The target is the N-terminal domain-containing protein of the co-chaperone DjlA type from Candidatus Lambdaproteobacteria; the sequence shown may be just one domain of it. The site of interest spans several helices and neighbouring loops.

Target sequence: MNKDELVVVFKAAIAMARQDGDLKDNETKLINALLEAGGLSAAEVGGFDGKMDPHPEKKVGALESVKAKRTYLLVLATVAMADGSLDDVEVEYFNQMANRLGVGTINLKALTLDKAVATAKRIVGEASPTADGKGAPQPSDIDLM

Starting binder, a 63-residue miniprotein: MSSRRRRRRKLRRRIRIVEFIIDIIIEKAKKKGKLSKKDMEELKIAIKRLKKLEKELEEAEAQ

The two are predicted to dock like this:
Amino acid sequence: MNKDELVVVFKAAIAMARQDGDLKDNETKLINALLEAGGLSAAEVGGFDGKMDPHPEKKVGALESVKAKRTYLLVLATVAMADGSLDDVEVEYFNQMANRLGVGTINLKALTLDKAVATAKRIVGEASPTADGKGAPQPSDIDLM
Amino acid sequence: MSSRRRRRRKLRRRIRIVEFIIDIIIEKAKKKGKLSKKDMEELKIAIKRLKKLEKELEEAEAQ
């Protein structure tokens, strides 16, 4: 997953999260932490209060990388957990989305917010386009899913 | 009151996820040139779910 794909991931996740209203402060802080871990600024992904893509699914569906699609789902699920754990209906819906993106089921039932955030930070950091070769020595969130 | 906002927020989120699923099913069918029987059944379920969620959101917003 390269940096351009990561920008698409964050733009789509922000757009999806904003479709029901302005982001809450805890959601914004969480997304900023993930952006920082990926070496991105809020400006590079269009900010949190700018013009919103009404169809984020088209850009996510066009990604070639399975890792990018799984990263999108992890970021979106992590943001959804900002208010508390996901309920069983939400877990099912995220898994249906994962299956339809062709990236396999995701084990969201075992995730706490802290673990989801730690995993998301690690994965977006691995996706850096700067191939300094110092990517994650740790298992990716794909291994946890 | 914040409980009501949280419920509406959850309903909108679920709607967007179901819409996303529907669009992916349709996109894959266009690429294959056909809609499989399994895909048709899943699409029918998703559309029914979407209509139910939209009605629930409409009722929640009317308060």

All structures and binding effects here come from computation, not measurement. Substitutions are always in the binder. Each mutant is made from the incumbent, the best design so far, and replaces it only by improving on it. The starting design has no reliably modelled position on the target.

Would R to K at position 12, in the first helix, tighten or loosen the grip on the target?

Prediction: Neither, likely. The positive charge is conserved, and the binder still finds no definite seat. The incumbent stays.

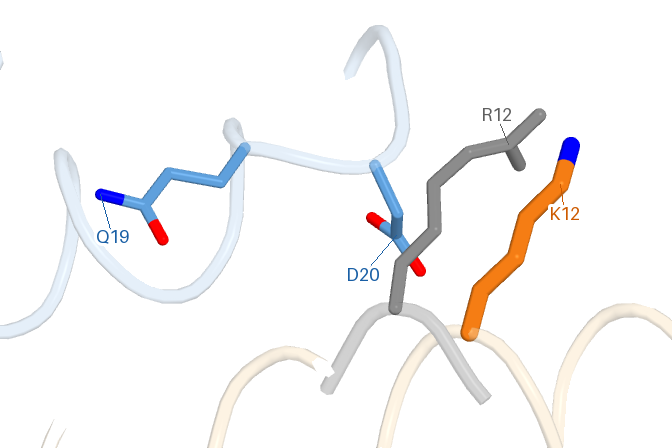
R to K at position 12 beside target Q19 and D20, with the old side chain gray, the new one orange and target residues blue. The close-ups each come from a single predicted structure, whose polar contacts are dashed; the discussion ignores those that don't recur across predictions.

What binding outcome follows from F to Q at position 20, in the first helix?

Prediction: Essentially unchanged binding. An aromatic ring gives way to a polar amide, but neither design docks convincingly, so this says little about the position. The substitution is dropped.

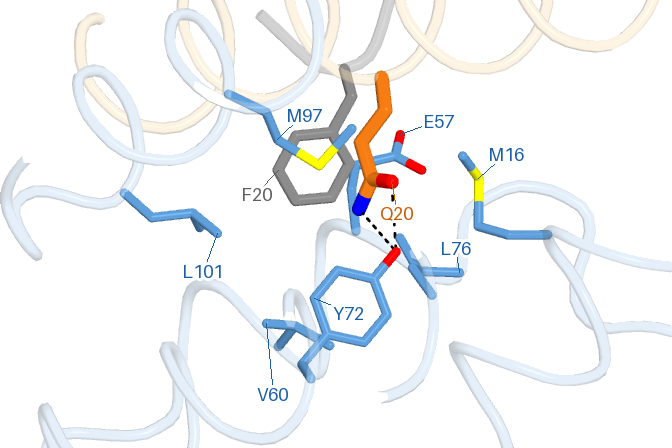
F to Q at position 20, with target residues including M16, Y72 and M97.

Would R to F at position 9, in the first helix, make a stronger or a weaker candidate?

Prediction: Weaker, it seems. A ring replaces a positive charge, but with both placements uncertain, no contact explains the loss. R9 stays.

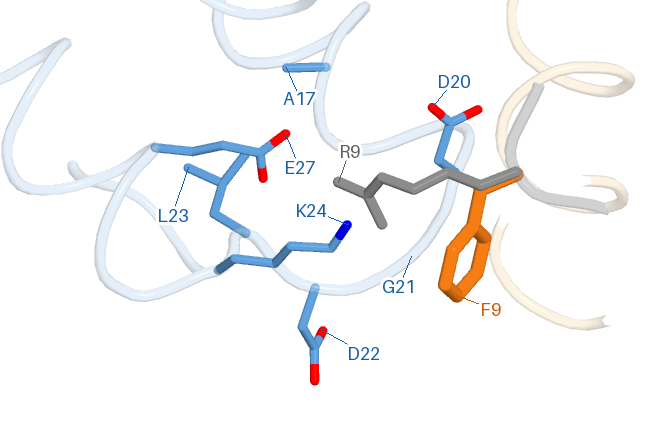
R to F at position 9, with target residues including D20, D22, K24 and E27.

Which direction does binding move with I to M at position 17, in the first helix?

Prediction: Upward. The binder now settles into a credible pose, with M17 against target E90, Y93, F94 and M97. Longer and more flexible than isoleucine, methionine probably fits this largely hydrophobic patch better. This mutant becomes the incumbent.

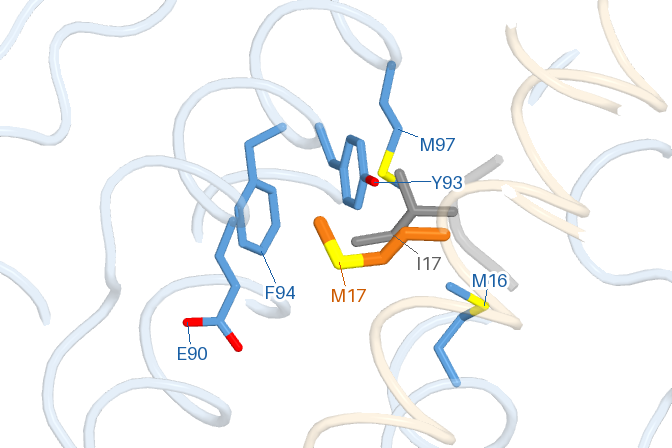
I to M at position 17, with target M16, E90, Y93, F94 and M97.

In the model, does I to L at position 24, in the first helix, tighten or loosen the complex?

Prediction: It tightens the complex. Isoleucine touches target E57 and R100; leucine keeps both and reaches L101, perhaps because it branches farther from the backbone. Binder R13 also gains a hydrogen bond to the backbone of target A80. L24 is carried forward.

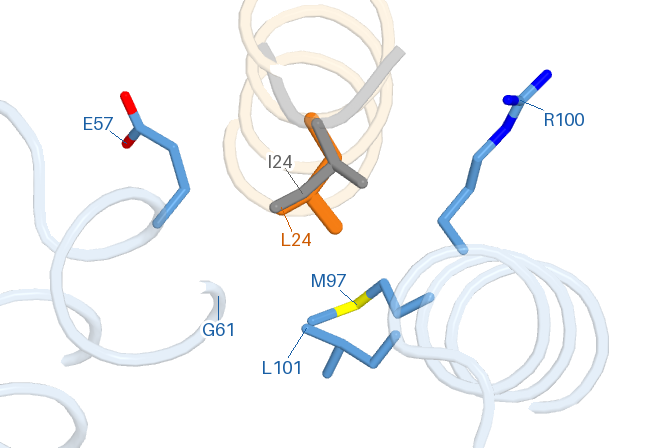
I to L at position 24, with target residues including E57, R100 and L101.

What's the likely effect of R to A at position 13, in the first helix?

Prediction: Likely a large loss in binding. Arginine rests against target A80, hydrogen-bonds to its backbone and forms salt bridges with D83 and E90. Alanine cannot make those polar links, and the pose becomes uncertain, suggesting that R13 is an anchor. It stays.

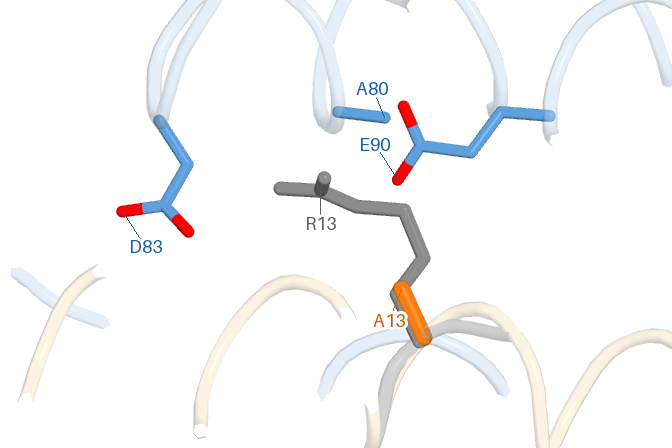
R to A at position 13, laid onto the earlier pose, with target A80, D83 and E90.

Would K to N at position 28, in the first helix, tighten or loosen the grip?

Prediction: Tighten it. Lysine puts a positive charge near target R100, whereas neutral asparagine hydrogen-bonds to that residue, plausibly turning repulsion into attraction. Binder K31 also gains a hydrogen bond to the backbone of target G61. N28 joins the incumbent.

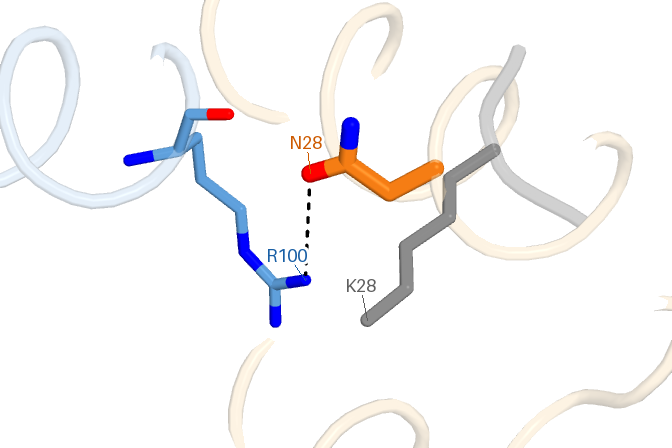
K to N at position 28, with target R100.

How does binding fare with R to K at position 12 plus E to M at position 27, both in the first helix?

Prediction: About unchanged. Lysine touches target D20 just as arginine does, while position 27 trades contact with target K58 for G61. Both positions seem tolerant, and neither substitution is kept.

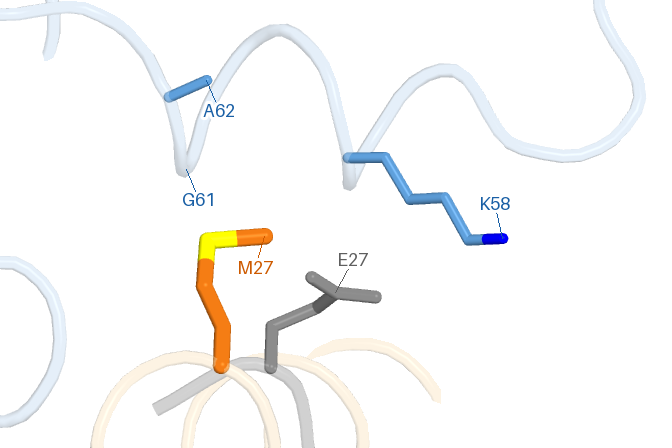
E to M at position 27, with target K58, G61 and A62.

Would D to F at position 23, in the first helix, make a stronger or a weaker candidate?

Prediction: Neither; it seems equivalent. Aspartate lies against the similarly negative target E57; phenylalanine leans on target K58 instead. Any relief may be offset elsewhere, as binder F20, E27 and K31 lose their contacts with target P56, K58 and G61, respectively. The incumbent stays.

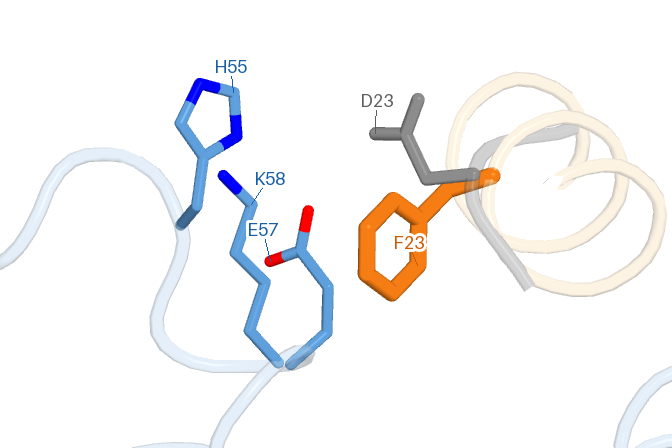
D to F at position 23, with target H55, E57 and K58.

Which way does binding move with M to L at position 17 plus N to W at position 28?

Prediction: Sharply downward. Methionine touches target Y93 and F94; leucine keeps Y93 but exchanges F94 for V89 and E90. Tryptophan lies against target R100 without asparagine's hydrogen bond. The binder shifts, and its R9 and K10 lose salt bridges to target D83 and D87. Either substitution could be responsible, and both are discarded.

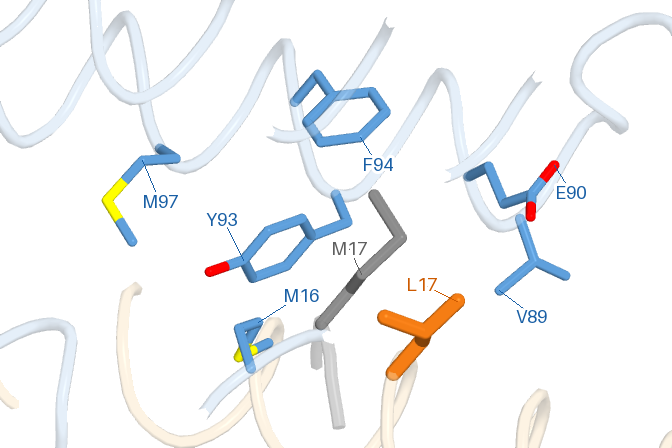
M to L at position 17, with target residues including V89, E90, Y93 and F94.

In the model, does F to W at position 20 tighten or loosen the complex?

Prediction: It loosens the complex. Phenylalanine nestles among target M16, P56, E57, V60, Y72 and M97. Tryptophan keeps only M16 and M97 of these, reaching L76 and F94 and hydrogen-bonding to Q19. Neighbouring binder residues gain contacts, though I21 loses target M97. The larger ring probably suits the pocket less well, so F20 stays.

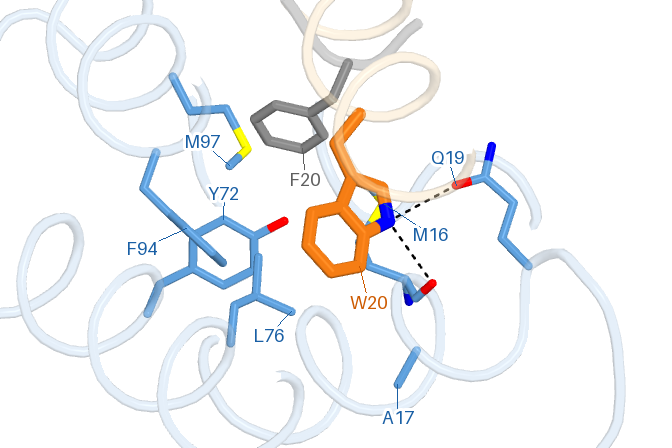
F to W at position 20, with target residues including M16, Q19, L76, F94 and M97.

What's the likely effect of R to Y at position 13 plus E to D at position 42, in the second helix?

Prediction: Likely a large loss in binding. Tyrosine touches target M16, E90 and Y93, but gives up arginine's contact with A80 and salt bridge to E90. The shorter aspartate loses glutamate's salt bridge to target R100. The pose moves, binder R16 pairs with target E57, and binder F20 leaves target M16 and P56. Either lost bridge may matter; neither substitution is kept.

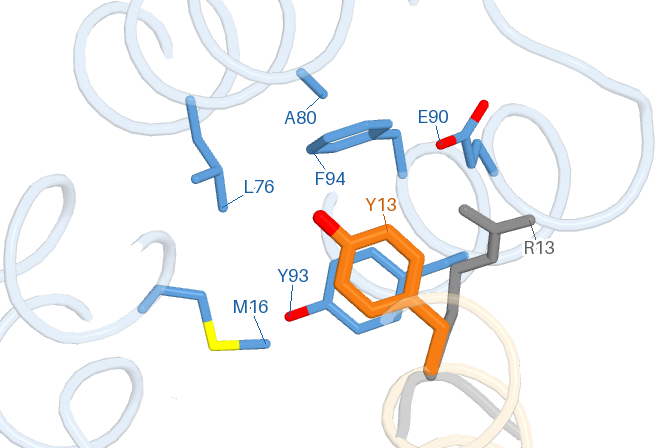
R to Y at position 13, the old binder laid onto the new pose, with target residues including M16, A80, E90 and Y93.

Would R to A at position 13 plus D to W at position 23 tighten or loosen the grip?

Prediction: Loosen it. The binder adopts a different pose, with alanine against target M16 and A80 and the salt bridge to E90 gone. Position 23 leaves target E57 for G61. The loss fits the earlier result for alanine alone, though tryptophan's share is unknown. The incumbent stays.

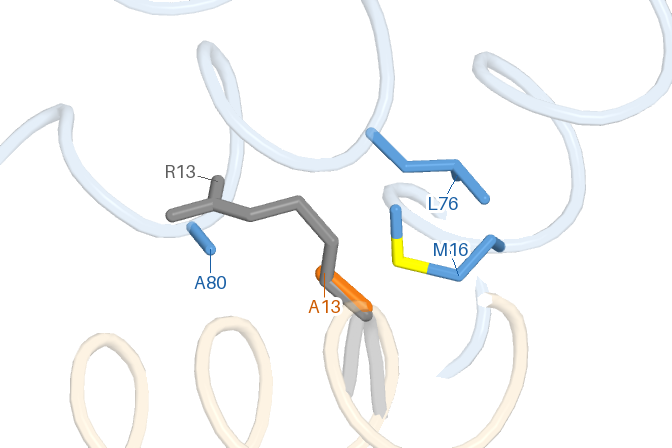
R to A at position 13, the old binder laid onto the new pose, with target M16, L76 and A80.

What binding outcome follows from E to A at position 42?

Prediction: Severely impaired binding. Alanine cannot form glutamate's salt bridge to target R100, and the binder no longer docks reliably. This lone substitution suggests that the bridge secures the second helix. E42 stays.

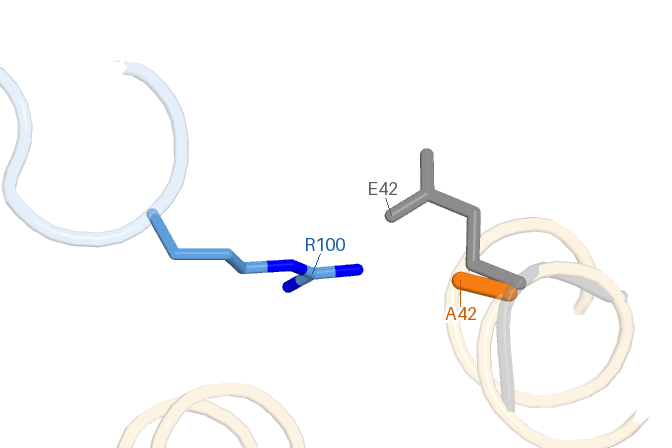
E to A at position 42, laid onto the earlier pose, with target R100.

Would F to I at position 20 plus D to T at position 39, in the second helix, make a stronger or a weaker candidate?

Prediction: Weaker, it seems. Isoleucine keeps target M16, E57 and M97 but misses P56, V60 and Y72, while threonine loses aspartate's salt bridge to target R100. Binder D23 gains a hydrogen bond to target H55, but binder R49 loses its bridge to target E92. An underfilled pocket is a plausible cause, though not an isolated one. Both substitutions are dropped.

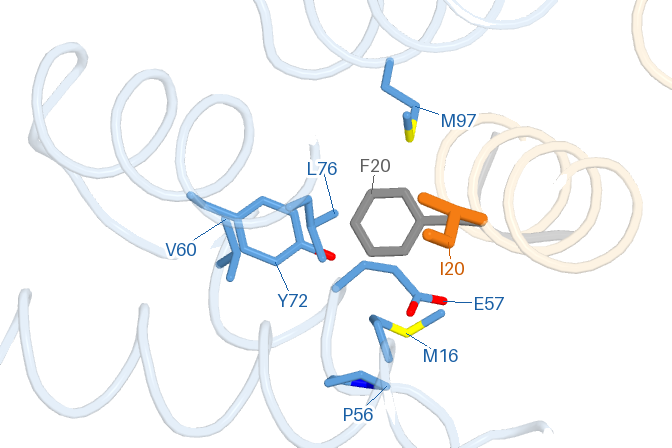
F to I at position 20, with target residues including M16, P56, V60, Y72 and M97.

Which direction does binding move with R to K at position 14, in the first helix, plus A to Y at position 46, in the second?

Prediction: Upward. Lysine preserves arginine's salt bridge to target D87 and contacts with V89 and Y93, and adds E90. Alanine makes no lasting contact, whereas tyrosine reaches target Q96 and hydrogen-bonds to it. Binder E27 loses target K58, and binder D39 its bridge to R100, which thus seems dispensable. The credit cannot be divided, and both substitutions are kept.

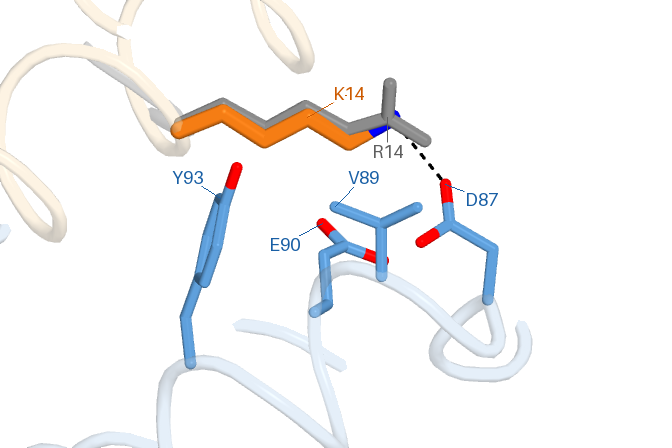
R to K at position 14, with target D87, V89, E90 and Y93.

That mutant is the best overall, with a confidently modelled interface and far better predicted binding than the start. It carries K14, M17, L24, N28 and Y46.

Final sequence: MSSRRRRRRKLRRKIRMVEFIIDLIIENAKKKGKLSKKDMEELKIYIKRLKKLEKELEEAEAQ

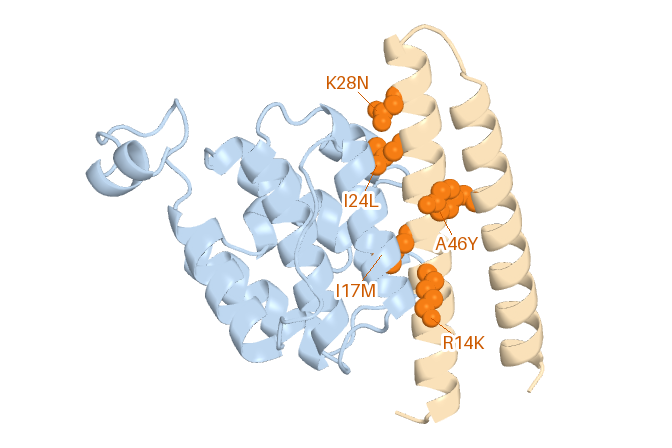
The final complex, with the target pale blue, the binder pale orange and side chains that differ from the start as orange spheres.

For this target, the predictions favor a hydrophobic helix face with charged anchors on either side. At its centre, they favor flexible methionine at binder position 17 against target Y93, F94 and M97, phenylalanine at 20 among M16, Y72 and M97, and leucine at 24 reaching L101. Binder V18 and I21 add cover over target Y93.

The target's acidic D87 and E90 are met by positive side chains at binder positions 10, 13 and 14, with arginine favored at 13. Target R100 is best served by glutamate at binder position 42 and a neutral hydrogen-bonding residue at 28. Tyrosine at 46 may add a hold on target Q96, while binder positions 12, 23 and 27 appear more forgiving.

The predictions argue against removing binder R13 or E42, placing lysine at 28 beside target R100, or enlarging the ring at 20. Shrinking position 20 or combining leucine at 17 with tryptophan at 28 also looks unfavorable, though that evidence comes only from paired substitutions.